Substitutions in a minibinder against phenylalanyl-tRNA synthetase

The target is the phenylalanyl-tRNA synthetase alpha subunit from Flavobacteriaceae, possibly a single domain of it: MKKDIQIPKVEEVYVAVVNEFNKVHQTQDWNAYIINNKDVDLDTVLIVSKGYSESKETPVMRHTLKMLPARSFAKIEFMPDELLALNNEFKITFFEGNTMFDKTYLFRKNTINKNALQTIPLMQERGVLVK

The starting minibinder is: FENIKGERKLTREEIKEVLENFPDVPEEDVKEAALLDVDGVKYIKLLNITDKFKGKEKILINVYENGKPVLVSPADNIKSEEDILLVIRMLRGQ

Computed backbone of the complex, before any changes:
């Protein structure tokens, strides 16, 4: 009997780049967030980000969360304005029990801007969402 | 965000102490390291110049005020001083 291999689909986990006020510097900042819109916790979250264009690539950043609670969000990193002109890729790996999930979230160059602001699940601030 | 305001080379003994927290980085691949001061926050820059680690020539580590090396957010594919400053901005929120 042939074994069926199922690749787990990631649903209800998003990445958003949120525009929010920084009281310390009195600036409107862009910050990347992971959003857990599920009713279960995510375990051992690994986040790898990089920016790139045809002629340039940024350092690769690695972030780890021990756990991301159900119906919550966490900041990944600040995004300086120079990143907005690049493609920005976030690869996210996490567990639910013994099941590993993996998804890549892509913000194409120039799509993170004030004209693209929308409501972001679980957050008060607006941003650019990739489901 | 300002340029790097200070830099002090680490001794081989200091490099060994730092690498105790990075077991995947062989000591022989770290030719130099430096303590950086960027707007009052301290970082450790590791310079790796071997061909085995092309594209991972520099590793940035945030050092807390207690004076001990601490891994805060590992970053790789660092090719220039501009990349170091970009990583610092992304970690600090500016």
């Amino acid at each position: 009997m042939k074994k069926d291999i199922q690749i787990p689909k990631v649903e209800e986990v998003y990445v958003a780049v949120v525009n929010e006020f920084n009281k310390v510097h009195q600036t409107q900042d862009w910050n990347a967030y992971i959003i857990n819109n599920k009713d279960v916790d995510l375990d051992t979250v690994l986040i790898v980000s990089k920016g790139y264009s045809e002629s340039k690539e940024t350092p690769v950043m690695r972030h780890t969360l021990k756990m991301l609670p159900a119906r919550s969000f966490a900041k990944i990193e600040f995004m300086p304005d120079e990143l907005l002109a690049l493609n920005n890729e976030f690869k996210i790996t996490f567990f639910e029990g013994n099941t590993m999930f993996d998804k890549t979230y892509l913000f194409r160059k120039n799509t993170i801007n004030k004209n693209a602001l929308q409501t972001i699940p679980l957050m008060q601030e607006r941003g650019v969402l990739v489901k | 965000f300002e340029n790097i305001k200070g830099e002090r080379k680490l001794t081989r003994e200091e490099i060994k102490e730092v690498l105790e927290n990075f077991p995947d980085v062989p000591e022989e691949d770290v030719k130099e390291a430096a303590l950086l001061d960027v707007d009052g926050v301290k970082y450790i820059k590791l310079l790796n110049i071997t061909d085995k680690f092309k594209g991972k020539e520099k590793i940035l580590i945030n050092v807390y005020e207690n004076g001990k090396p601490v891994l805060v957010s590992p970053a790789d594919n660092i090719k220039s001083e501009e990349d170091i400053l970009l990583v610092i901005r992304m970690l600090r929120g500016q």

All structures and outcomes here are computed predictions, untested by experiment.

Is binding worse or better with the binder substitutions A75M, N77D and V87L? Worse, by prediction. Originally, N77 hydrogen-bonds to the backbone of target T58, V87 rests against target P59 and M61, and A75 grazes target V60 and M61. The variant cannot be placed reliably, so the cause is unclear, and the starting design remains the running best.

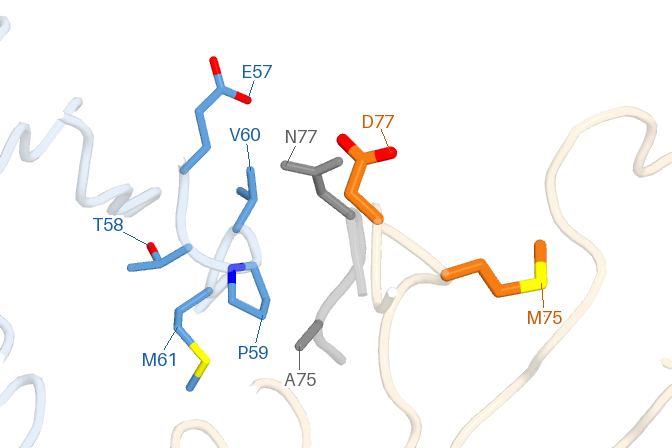
N77D and A75M beside target T58, V60 and M61, with old side chains gray, new ones orange and target residues blue. Dashes in these pictures mark polar contacts in a single prediction; the description keeps to bonds found in a majority of the models.

Would dropping I78V, E82G and D83L mean missing a better binder? No, predicted binding falls sharply. Binder E82 sits near the like-charged target E82, but any relief from removing it is outweighed, perhaps because I78 and D83 both lean on target P59. The new contacts are uncertain.

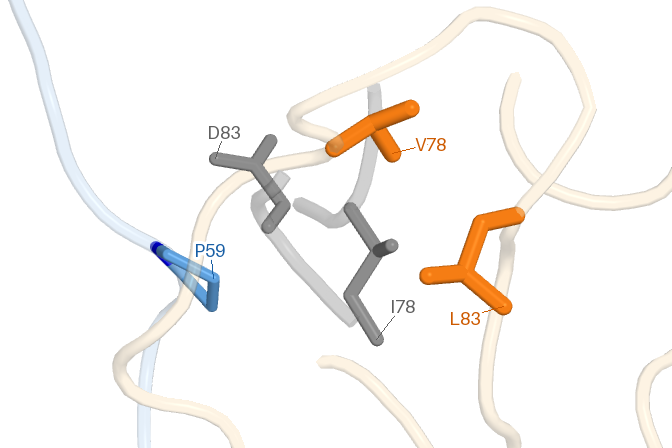
D83L and I78V near target P59, overlaid on the earlier pose.

What is the call on D76L, M90Y and G93F: keep, cut or indifferent? Cut; modelled binding is far worse, with no dependable pose. Leucine cannot keep D76's salt bridge to target R62, and the aromatic rings may crowd the area around target F78, where M90 and G93 lie.

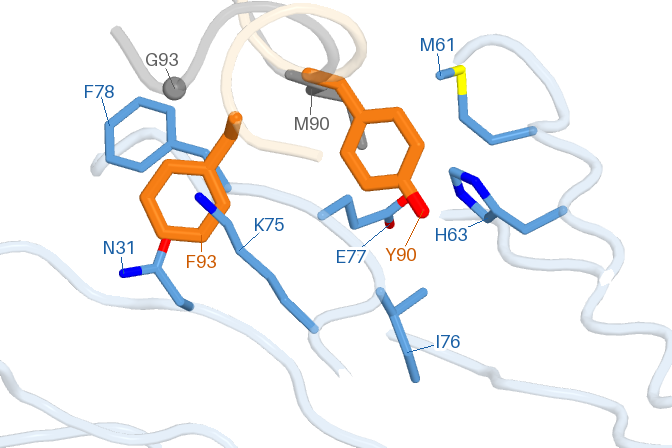
M90Y and G93F near target M61, K75 and F78, overlaid on the earlier pose.

Would A75W and G93V hurt how this binder sticks? Yes, they are predicted to hurt. Both original residues are tiny and only brush the target. Bulky tryptophan or branched valine may fit poorly, though the variant's placement is too uncertain to tell.

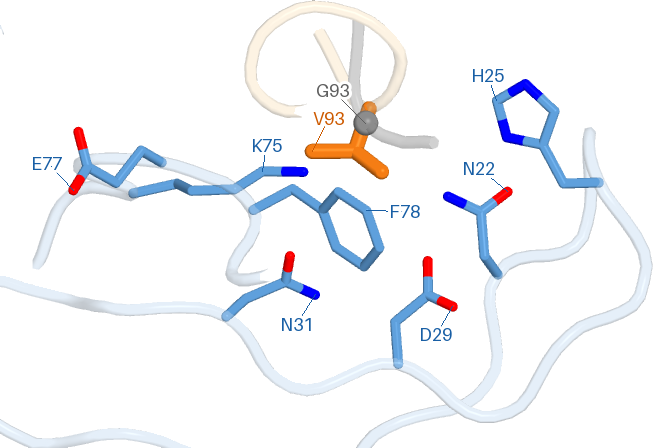
G93V beside target N22, D29, K75 and F78.

Is binding worse or better with K45H, P74E and G93K? Better, by prediction, and this becomes the running best. Position 45 makes no lasting contact, E74 keeps the backbone hydrogen bond to target R62, and K93 merely grazes target K75. The gain may be indirect: binder R92 now hydrogen-bonds to target H25 and forms a salt bridge with target D29.

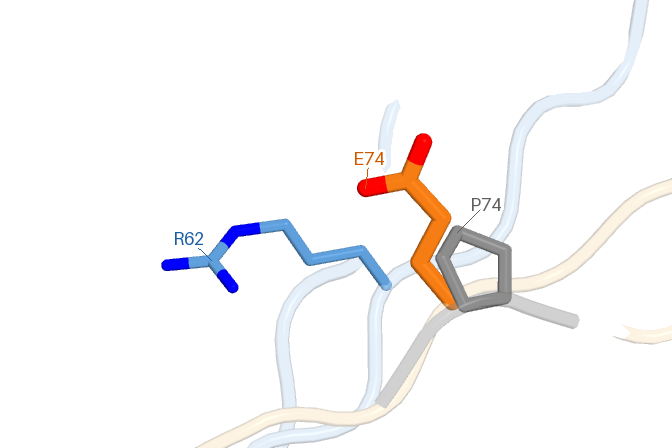
P74E beside target R62.

Would skipping S73H, I78M and L86F mean missing a better binder? No, computed binding declines, and the pose becomes uncertain. S73 hydrogen-bonds to target H63, I78 touches target P59, and L86 nestles among target T58, P80, E82 and L83. The replacements may disturb these fits.

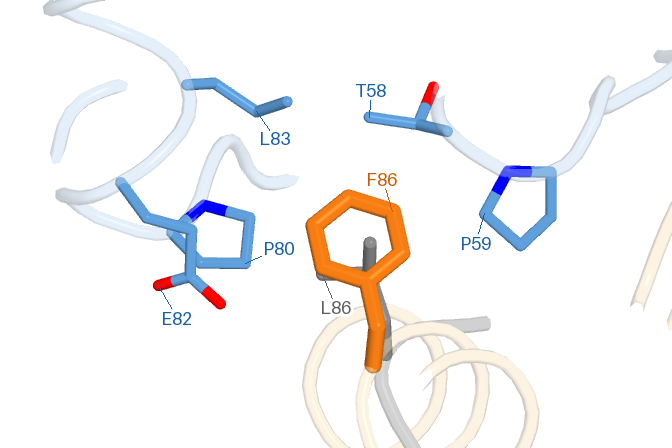
L86F among target T58, P80, E82 and L83.

Keep, cut or indifferent on D39Q and E74M? Indifferent; predicted binding is about level, and neither is carried forward. Position 39 loses only a glancing touch with target H25. M74 keeps the hydrogen bond to target R62, which runs between backbones and so probably depends little on the side chain.

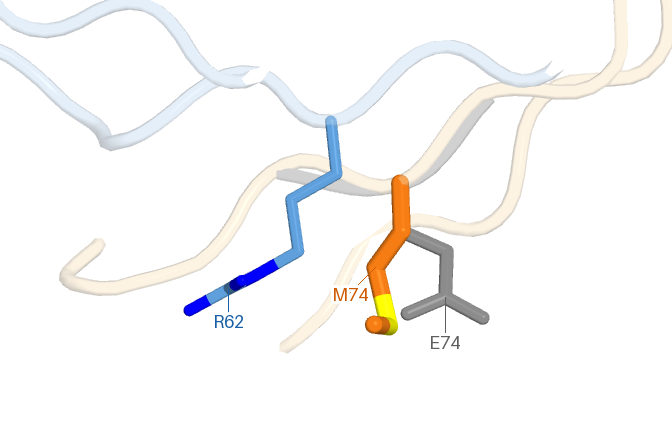
E74M beside target R62.

Would D39L, L86E and R92E hurt binding? Yes, they are expected to. No clear pose emerges, but charge offers an explanation: L86E puts an acid into a largely nonpolar site beside target E82, and R92E could turn the salt bridge with target D29 into repulsion.

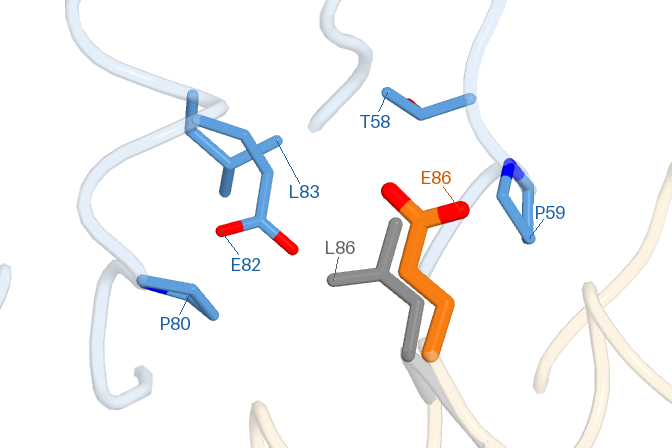
L86E among target P80, E82 and L83.

Is binding worse or better with A75E and R89W? Far worse, by prediction, with the new contacts unresolved. A75 lies against target M61, probably a poor neighbor for a charge, and tryptophan cannot replace R89's salt bridge to target E82.

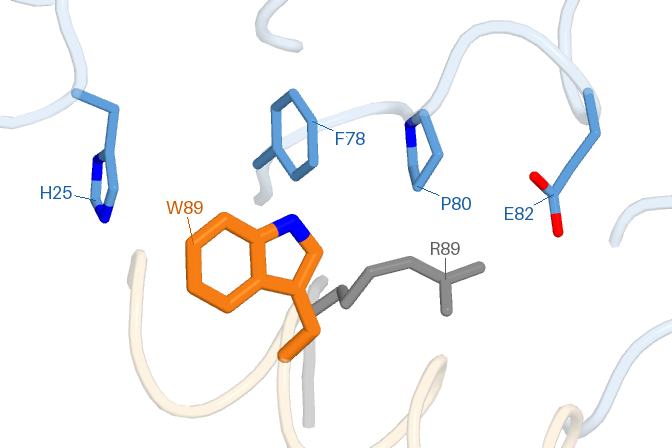
R89W near target P80 and E82.

Would leaving out I78N, D83M and L86R cost a better binder? No, modelled binding drops steeply, and the variant finds no convincing placement. Making I78 and L86 polar plausibly spoils their hydrophobic contacts with target P59, P80 and L83.

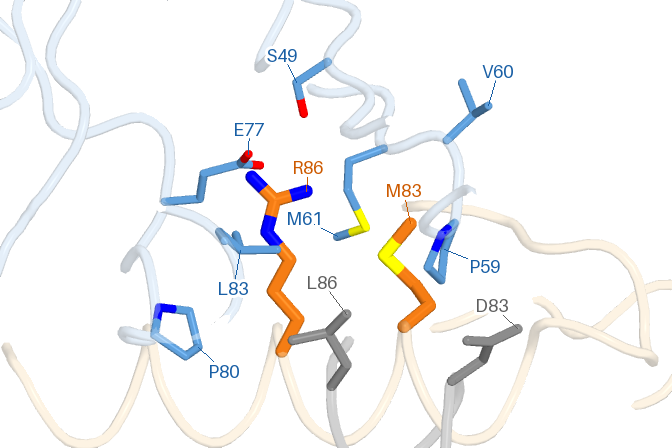
L86R and D83M near target P59, M61 and P80, overlaid on the earlier pose.

What is the call on N77L, R89I and Q94M? Cut; predicted binding is much weaker. The pose is uncertain, but nonpolar side chains cannot reproduce N77's hydrogen bonds to target E57 and T58, or R89's salt bridge to target E82. Q94's contacts with target N22 and V24 may also suffer.

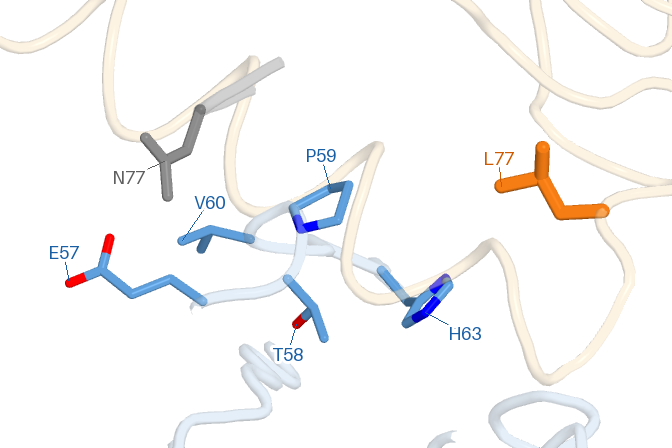
N77L near target E57, T58 and V60, overlaid on the earlier pose.

Would I78L, D83V and L86R hurt binding? Yes, severely, according to the prediction, which yields no trustworthy pose. Position 78 stays hydrophobic this time, casting suspicion on arginine in L86's site or the replacement of D83 against target P59, though neither is isolated.

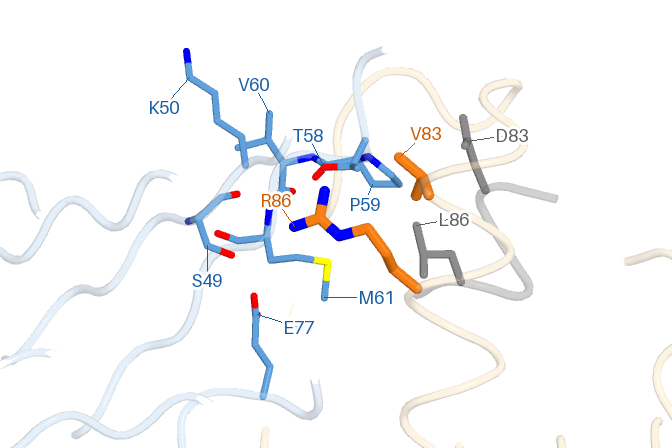
L86R and D83V near target T58, P59 and M61, overlaid on the earlier pose.

Is binding worse or better with E74M, D76L and N77Y? Neither; computed binding is about the same, so the running best stands. The backbone bonds to target R62 and V60 survive. D76's salt bridge and N77's hydrogen bonds go, perhaps offset as L76 lies against target R62, Y77 meets target V60, and binder D24 takes over the salt bridge.

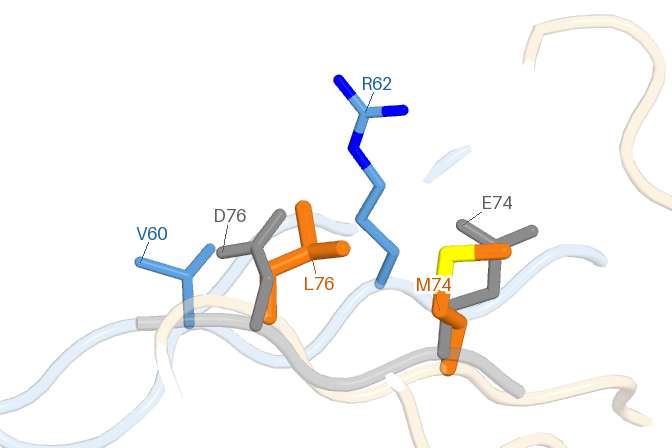
D76L and E74M beside target V60 and R62.

Would dropping N3H, K56E and D76E mean missing a better binder? Yes, predicted binding is far better, and all three enter the running best. Binder positions 3 and 56 make no steady contact. E76 keeps the backbone bond to target V60 and the salt bridge to target R62, and its longer side chain also touches V60. Meanwhile binder K93 replaces R92 at target H25 and D29 and reaches target F78. Either change could contribute.

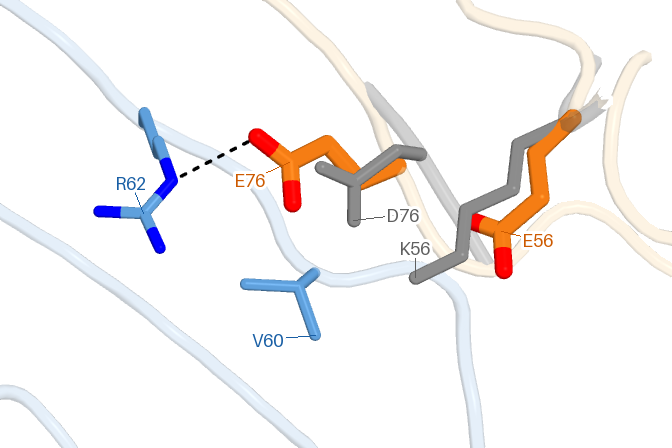
D76E and K56E, shown with target V60 and R62.

Keep, cut or indifferent on D37E and N77H? Keep; modelled binding improves greatly, giving a new running best. Position 37 has no stable contact, while H77 trades hydrogen bonds to target E57 and T58 for packing against target V60, whose nonpolar surface may suit a ring. Binder L86 gains contact with target E82, but M90 loses its backbone bond to target F78 and L91 leaves target M61, so the contacts explain the gain only partly.

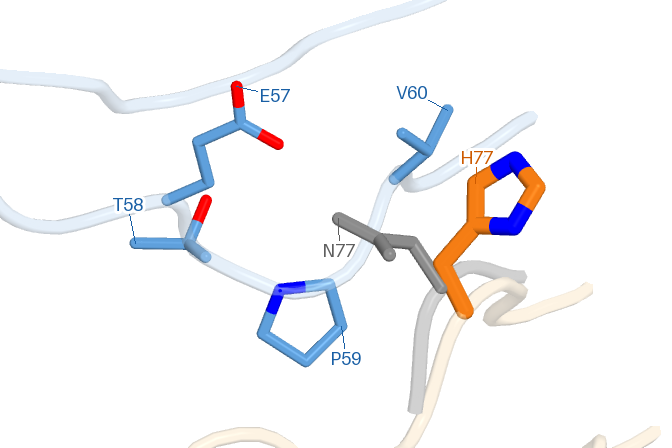
N77H beside target E57, T58 and V60.

Would L71G, E82Q and M90I hurt binding? Yes, the predicted loss is large. G71 gives up contact with target L65, and binder V72 and S73 lose their hydrogen bonds to target T64 and H63, suggesting that flexible glycine loosens the strand. Q82 forfeits a salt bridge to target K56, and I90 exchanges target L83 for M61.

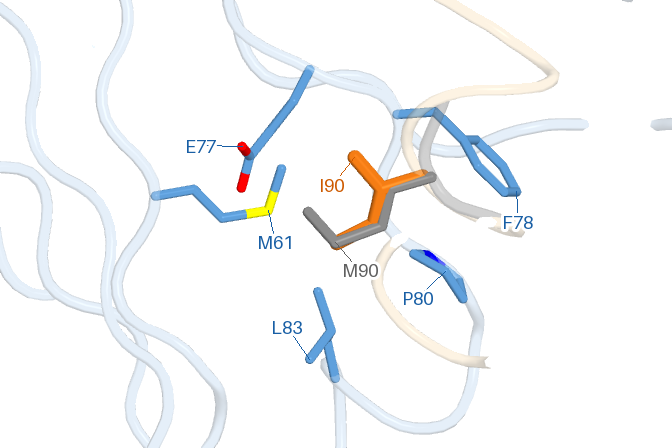
M90I among target M61, E77, P80 and L83.

Is binding worse or better with L71Y, V72D and E76L? Far worse, by prediction, although the backbone bonds at 72 and 76 persist. Y71 only skims target L65, where leucine packs, and L76 touches target R62 without a salt bridge. Both losses may matter, as may aspartate's poor fit in strands.

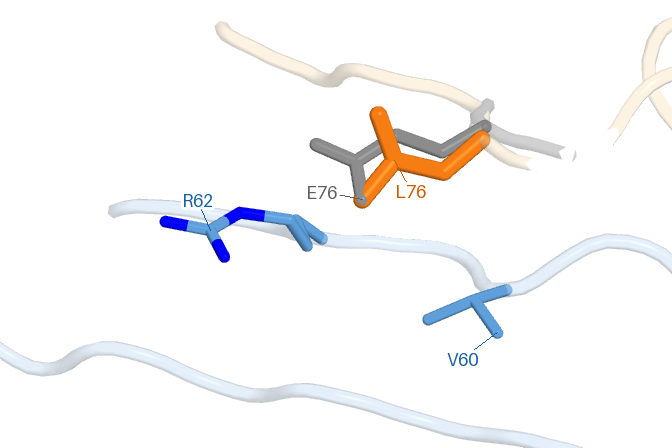
E76L beside target V60 and R62.

Would passing over M90I and Q94N mean missing a better binder? No, expected binding is much poorer. I90 again loses target L83, suggesting that methionine's reach matters. However, N94 also moves a hydrogen bond from the backbone of target I76 to that of F78, so the blame cannot be assigned.

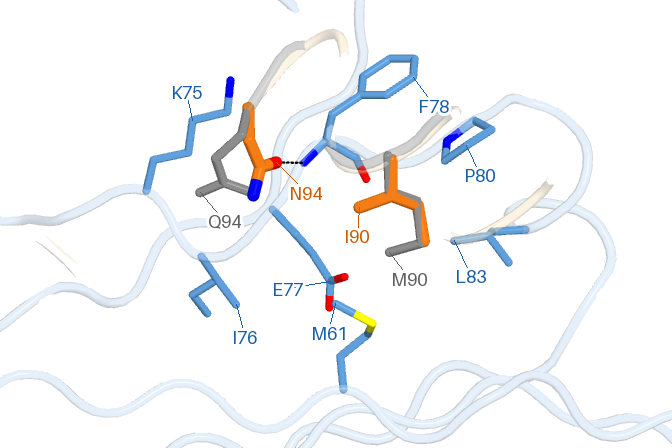
M90I and Q94N near target I76, F78, P80 and L83.

The overall best carries N3H, D37E, K45H, K56E, P74E, D76E, N77H and G93K, and is predicted to bind far better than the start: FEHIKGERKLTREEIKEVLENFPDVPEEDVKEAALLEVDGVKYIHLLNITDKFKGEEKILINVYENGKPVLVSEAEHIKSEEDILLVIRMLRKQ

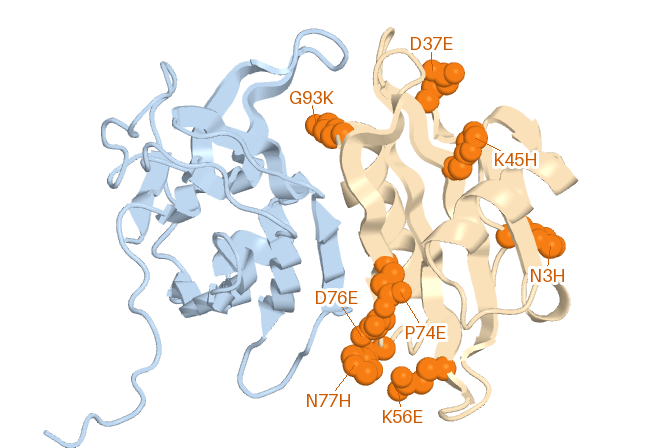
The final complex, with the target pale blue, the binder pale orange and side chains that differ from the start as orange spheres.

The predictions favor a binder strand whose backbone at 72, 74 and 76 pairs with target T64, R62 and V60. Along it, they favor leucine at 71 against target L65, serine at 73 for target H63, small alanine at 75 against target M61, and glutamate at 76 for target R62, while 74 tolerates varied side chains. In the following loop, histidine at 77 and isoleucine at 78 cover target V60 and P59.

On the binder helix, they favor D83 and V87 against target P59, and hydrophobic L86 and M90 against target P80 and L83. Complementary charges flank these: binder E82 for target K56, R89 for target E82, and K93 for target D29. They disfavor glycine or tyrosine at 71, bulk at 75, charge at 86, nonpolar residues at 89 and isoleucine at 90. Because every step combines substitutions, each of these preferences remains an inference.